Mutational analysis of a nanobody designed against a CoA-binding protein

The surface under study on the target, a CoA-binding protein, is formed by the ends of helices, the loops that follow them and short stretches of adjoining strand. The binder is a nanobody of 113 residues with three hypervariable loops, CDR1 to CDR3. Every structure and outcome described here is computed, and none has been measured.

Target sequence: MSGFRNPDEQAIAEQLNRTRRIAVVGLSPKEGRPSHGVGAALKRLGFELTAVRPGSHEVMGVPAVPSLRDLNGPVDMAVVFRRPEHVAEVVDDAIAAGVPALWLQDGVIDRDAARRAVDAGLFVVMDRCIYRDGVPLMQADAN

Starting nanobody: EVQLVESGGGVVQPGGSLRLSCVASRIDISLNKMAWYRQTPGNQRDWLATINPAGSIGYADSVKGRFTVSRDNAKNTVYLQMNSLRPEDTALYYCRDMDRHYWGQGTLVTVSS

Here is the predicted structure of the unmutated complex.
Amino acid sequence: MSGFRNPDEQAIAEQLNRTRRIAVVGLSPKEGRPSHGVGAALKRLGFELTAVRPGSHEVMGVPAVPSLRDLNGPVDMAVVFRRPEHVAEVVDDAIAAGVPALWLQDGVIDRDAARRAVDAGLFVVMDRCIYRDGVPLMQADAN
Amino acid sequence: EVQLVESGGGVVQPGGSLRLSCVASRIDISLNKMAWYRQTPGNQRDWLATINPAGSIGYADSVKGRFTVSRDNAKNTVYLQMNSLRPEDTALYYCRDMDRHYWGQGTLVTVSS
Repeated sequence: MSGFRNPDEQAIAEQLNRTRRIAVVGLSPKEGRPSHGVGAALKRLGFELTAVRPGSHEVMGVPAVPSLRDLNGPVDMAVVFRRPEHVAEVVDDAIAAGVPALWLQDGVIDRDAARRAVDAGLFVVMDRCIYRDGVPLMQADAN
Repeated sequence: EVQLVESGGGVVQPGGSLRLSCVASRIDISLNKMAWYRQTPGNQRDWLATINPAGSIGYADSVKGRFTVSRDNAKNTVYLQMNSLRPEDTALYYCRDMDRHYWGQGTLVTVSS
């Protein structure tokens, strides 16, 4: 049986160059949280953000919805800051919503769920930081 | 306008077969992830199958072994062959271009005796 492996750098660059609208799952308004810092960086870079956080209507000046199933418009990628035990649910939501790409941030690891997402046709990166490890690749591919 | 148009739905008895087609216009789907979904009233859409440009295919457990997705890039068309149909397969069936975020309008499949 094949396990999950991250895409190579060229595939990541190509995906990120097609990405404009990002749902940030677990976006936090607290400045000390990784999702806050990465969310702020993505916002500064010009990505259109939607927050996915139950019990909030707005996070960091962007609209919030309770789950990926509740998105109000198209989203190119979901960036996930959730504990590993919640990843399977997020994957199910992304598949149902037709989100084409998932980025599971540092320490967000569930290999079986990641494989299910790939099998459903999603582009998946796991256990990497989109800002640290992804964004620099866009410059090399853009010419 | 970009369109995805599903066809091939209809009424069929349990155990029967149907072949759905999804024809794309004003968009070249040969390089895109294409998927089939279905929806019953009052419920969320259920993913059924995805076919990637490189040819890899995934199926939901509920349809694995009964449904087959394929594509014909020369006709800009994706197919869903549905065999051994059951009453619970009754739904509105949608084609989706996952990369460009287009949905078709759906084609109705009714499975009843």

Residues are numbered sequentially along each chain, without an antibody numbering scheme. The surface takes in the target's Arg21, Arg69, Pro74 to Asp76, Ile95 to Pro100 and Val118 to Phe123. Each mutant is made from the current lead and compared with it. The first lead is the starting nanobody, which the prediction cannot place reliably on the target.

1. The first mutant carries Gly58Val in CDR2, where the glycine has no contacts that can be assigned. It comes out behind in the prediction and is set aside. Its placement is as uncertain as its parent's, so no contact explains the difference.

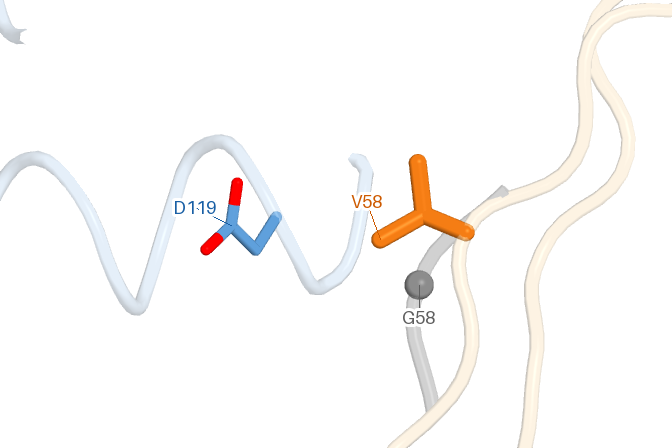
Gly58Val near the target's Asp119, with the old side chain in gray, the new one in orange and target residues in blue. Only one of the repeated predictions is pictured each time, with dashes for its possible hydrogen bonds; some don't hold up in repeat predictions, and the text doesn't count them.

2. Arg96Lys, Arg100Tyr and His101Pro are introduced together in CDR3, again at positions without assignable contacts. The mutant comes out far ahead in the prediction and becomes the current lead. The nanobody now has a defined position. Its Lys96 lies against the target's Gly98 and hydrogen-bonds to that residue's backbone, Pro101 nestles among the target's Pro74, Val75 and Pro100, and Tyr100 grazes the target's Arg18 and Pro100. Proline plausibly stiffens the loop while matching a nonpolar patch, and shedding positive charge may help near the target's arginines, but no single mutation can be given the credit.

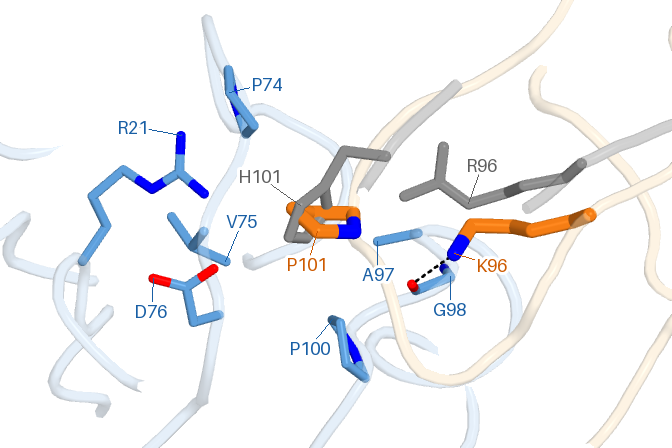
His101Pro and Arg96Lys, with the target's Arg21, Pro74, Val75, Asp76, Ala97, Gly98 and Pro100.

3. Ser56Arg in CDR2 is combined with Met98Tyr and Pro101Leu in CDR3. In the lead, Ser56 has no consistent partner, Met98 rests on the target's Gly121, and Pro101 occupies the nonpolar patch. The prediction puts this mutant far behind, and all three mutations are dropped. No reliable binding position remains. Tyrosine may fit less readily than flexible methionine, and leucine lacks proline's constraint on the backbone, although the individual effects cannot be separated.

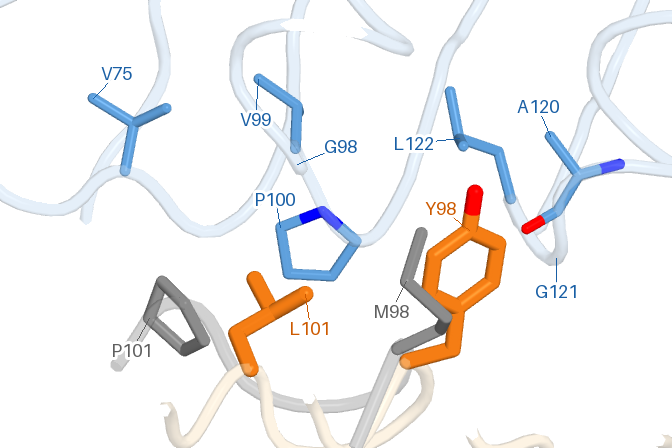
Met98Tyr and Pro101Leu, laid onto the earlier design's pose, with the target's Val75, Gly98 to Pro100 and Ala120 to Leu122.

4. Asp99Ser replaces a CDR3 aspartate that forms a salt bridge with the target's Arg18. This mutant falls far behind in the prediction and is discarded. The nanobody can no longer be placed with confidence. Serine is polar but shorter and uncharged, which suggests that a hydroxyl cannot substitute for the carboxylate beside this arginine.

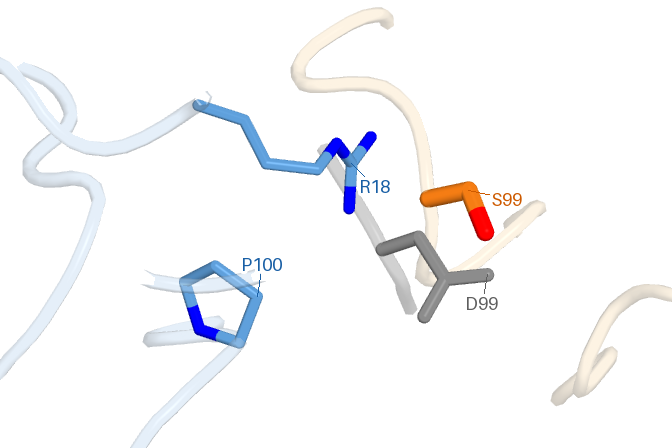
Asp99Ser, with the target's Arg18 and Pro100.

5. Asp99Gly removes the side chain of the same residue, the partner of the target's Arg18. It too comes out far behind in the prediction, so aspartate stays. The complex is again poorly defined. Glycine may loosen CDR3, but the simplest inference common to both substitutions is that the acidic side chain helps to hold this arrangement.

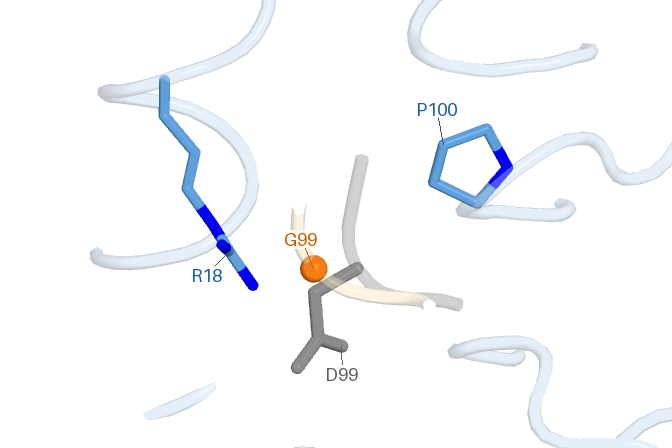
Asp99Gly, laid onto the earlier design's pose, with the target's Arg18 and Pro100.

6. Tyr102Leu alters the end of CDR3, where the tyrosine hydrogen-bonds to the target's Arg21 and leans on Pro74. In the prediction the mutant finishes far behind the current lead, which is retained. It has no dependable position on the target. Leucine is hydrophobic but has no side-chain group that can hydrogen-bond, so a purely nonpolar residue may be ill suited to the neighborhood of Arg21.

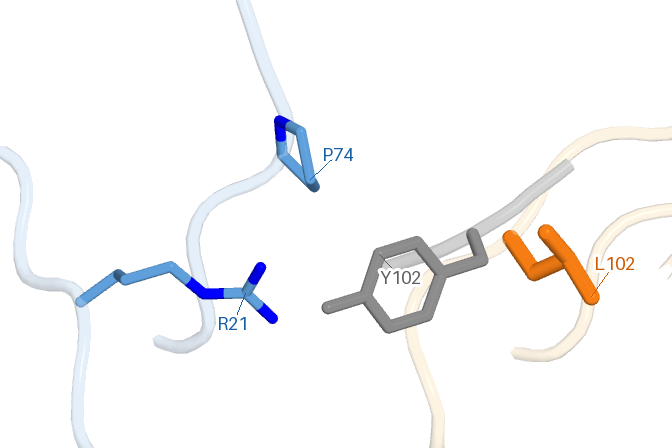
Tyr102Leu, with the target's Arg21 and Pro74.

7. Tyr100Ala truncates a CDR3 residue that only brushes the target's Arg18 and Pro100. The mutant comes out behind in the prediction and is not kept. Alanine retains a faint contact with the target's Pro100 but none with Arg18. Such marginal contacts explain little, and the aromatic ring may instead help to shape the loop.

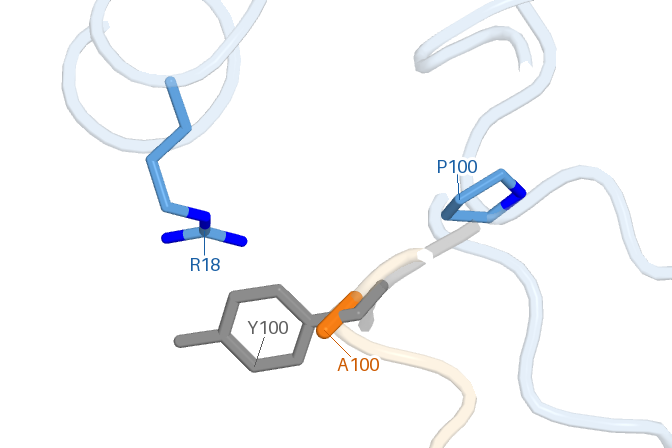
Tyr100Ala, with the target's Arg18 and Pro100.

8. Gly58Val is now made in the current lead, whose CDR2 glycine has no regular contact with the target. The prediction places the mutant far ahead, and it takes over as lead. The valine sits against the target's Asp119, probably supplying contact surface that glycine lacks and perhaps steadying the backbone. The same mutation came out behind in the starting nanobody, so its value appears to depend on the altered CDR3 having first settled the binder in place.

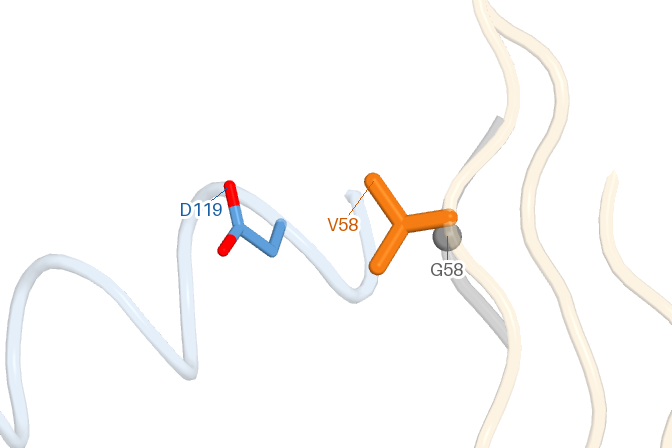
Gly58Val, with the target's Asp119.

9. Tyr100Asn returns to the CDR3 tyrosine, which in this lead lightly touches the target's Gly98 and Pro100. The mutant ends up behind in the prediction, and tyrosine is kept. Asparagine just reaches the target's Pro100, while the binder's Tyr102 loses both its hydrogen bond to Arg21 and its contact with Pro74. Since alanine also trails, a large ring at binder position 100 may support the surrounding loop in a way that smaller residues do not.

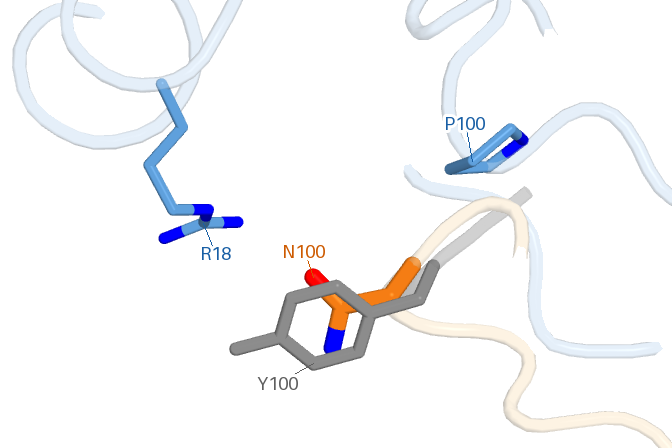
Tyr100Asn, with the target's Arg18 and Pro100.

10. Lys33Leu changes a CDR1 lysine that lies along the target's Gly121 and hydrogen-bonds to its backbone. Far behind in the prediction, this mutant is dropped. Its placement on the target is uncertain. Glycine leaves the backbone accessible, and a long side chain ending in an amino group is well suited to reaching a carbonyl there. The likely fault of leucine is that it has neither the reach nor the donor.

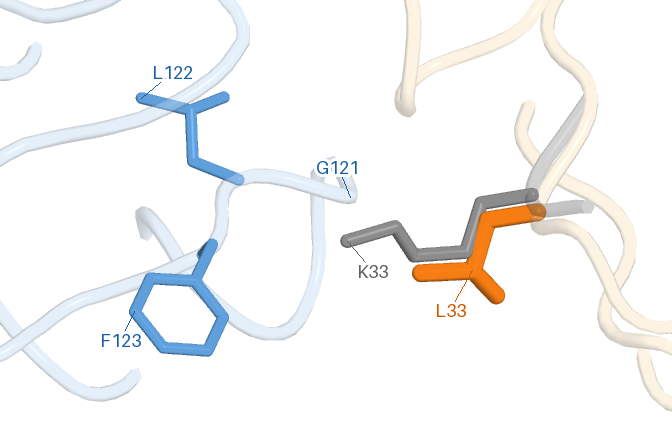
Lys33Leu, with the target's Gly121, Leu122 and Phe123.

11. Thr50Trp enlarges a CDR2 residue that contacts the target's Ala120 and hydrogen-bonds to its backbone. The mutant comes out far behind in the prediction, leaving the lead unchanged. No well-defined complex is obtained. Threonine offers a hydroxyl and a methyl group in a small volume, and the much larger indole probably cannot fit against the end of this helix.

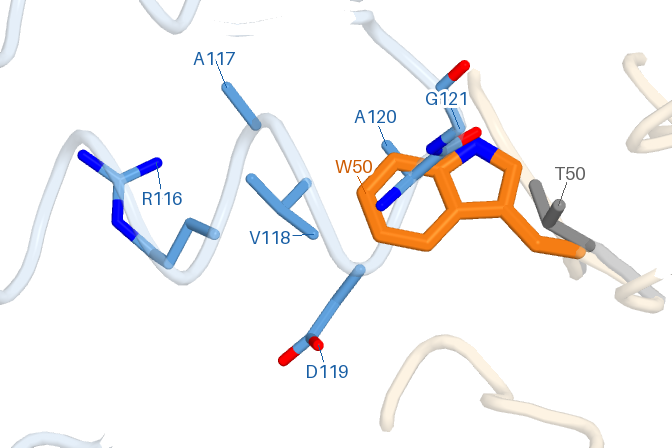
Thr50Trp, laid onto the earlier design's pose, with the target's Arg116 to Gly121.

12. Asn52Lys replaces a CDR2 asparagine that makes no lasting contact with the target. This mutant comes out ahead in the prediction and is adopted as the current lead. The lysine hydrogen-bonds to the backbone of the target's Val118 and lies against Asp119. Its length probably spans a gap that asparagine cannot, and its positive charge should suit both the nearby acid and the carbonyls exposed at a helix's C-terminal end.

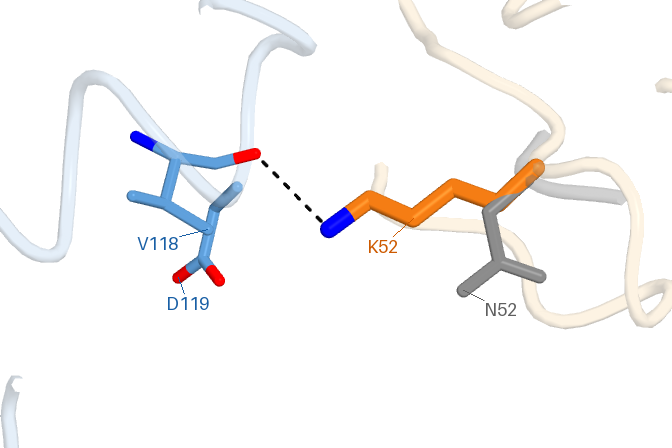
Asn52Lys, with the target's Val118 and Asp119.

13. Tyr102Gln revisits the CDR3 tyrosine that hydrogen-bonds to the target's Arg21 and rests on Pro74. The mutant is about level with the lead in the prediction and is not carried forward. Glutamine only skims Pro74 and makes no bond to Arg21, so that bond is evidently dispensable here. A polar side chain may be better tolerated than leucine, or the CDR2 mutations gained since that comparison may make the lead more forgiving.

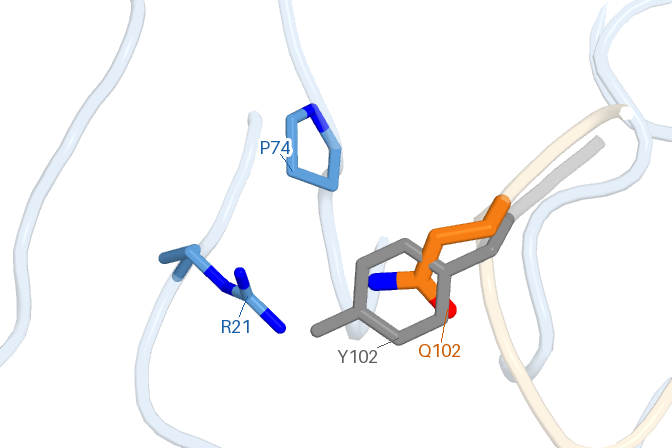
Tyr102Gln, with the target's Arg21 and Pro74.

14. Asp99Tyr replaces the CDR3 aspartate, which in this lead shows only a glancing contact with the target's Pro100 and no salt bridge. The prediction leaves the mutant far behind, and aspartate is retained. Tyrosine lies against the target's Arg18 and hydrogen-bonds to it, but the binder's Lys52 loses its contacts with Val118 and Asp119. New local contacts therefore need not improve the whole. All three replacements remove a negative charge, which may matter near Arg18 even without a persistent salt bridge.

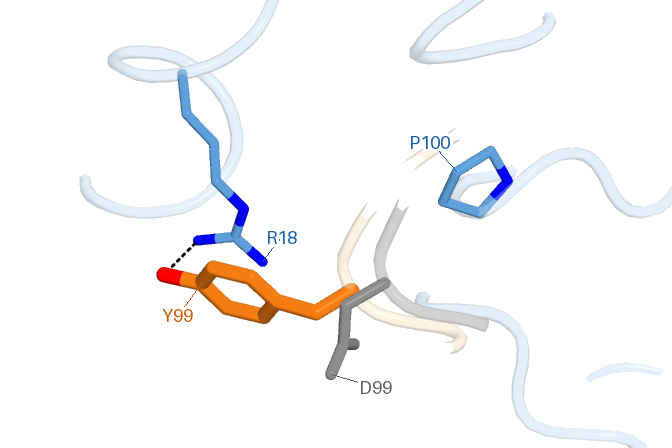
Asp99Tyr, with the target's Arg18 and Pro100.

15. Ser56Ala removes the hydroxyl from a CDR2 serine that has no consistent target partner. The prediction shows essentially no change, and the lead keeps serine. Alanine also stays clear of the target, as expected for a modest substitution outside the contact surface.

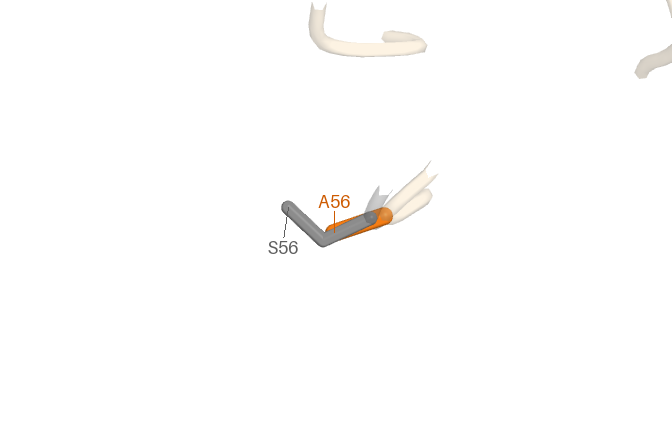
Ser56Ala, with no target residue close enough to be drawn.

16. Ile29Phe puts an aromatic ring in CDR1, at a position without regular target contact. The mutant comes out roughly even in the prediction and is not adopted. Phenylalanine does not engage the target either, yet the binder's Lys52 loses its contacts with Val118 and Asp119. The contacts do not explain why this carries no evident cost, which argues for caution in attributing much to that one hydrogen bond.

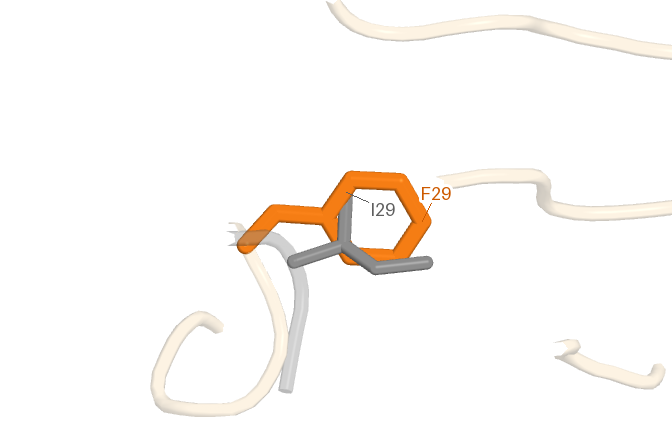
Ile29Phe, with no target residue close enough to be drawn.

The best design overall is the lead established by mutant 12, which carries Asn52Lys, Gly58Val, Arg96Lys, Arg100Tyr and His101Pro. It comes out far ahead of the starting nanobody in the prediction, and its interface is modelled with confidence.

Final nanobody: EVQLVESGGGVVQPGGSLRLSCVASRIDISLNKMAWYRQTPGNQRDWLATIKPAGSIVYADSVKGRFTVSRDNAKNTVYLQMNSLRPEDTALYYCKDMDYPYWGQGTLVTVSS

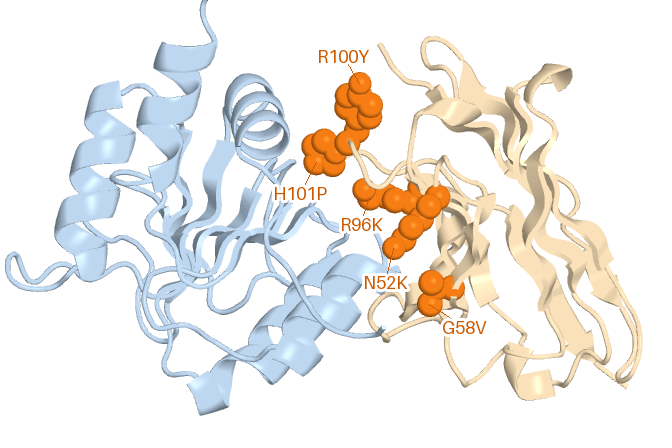
The whole final complex, with the target in pale blue, the binder in pale orange and the side chains that differ from the start as orange spheres.

The predictions favor a binder that supplies hydrogen bonds to this target's exposed backbone. The binder's Lys33, Thr50, Lys52 and Lys96 reach the main chain of the target's Gly121, Ala120, Val118 and Gly98 respectively, with long donors suited to the lysine positions and a compact one to position 50. Nonpolar contact comes from Val58 on the target's Asp119, Met98 on Gly121, and Pro101 on Pro74, Val75 and Pro100. The framework also contributes, although it was never varied: Tyr37 bonds to the backbone of the target's Ile95 and touches Ala96, Trp47 covers Ile95 and Ala120, and Gln44 bonds to Arg69.

In CDR3, the predictions prefer aspartate at binder position 99 and tyrosine at 100, despite their sparse final contacts, and accept tyrosine or glutamine at 102. The conservative changes tried at 29 and 56 make little difference. The predictions disfavor leucine at 33 or 102, tryptophan at 50, smaller residues at 100 and loss of the acid at 99.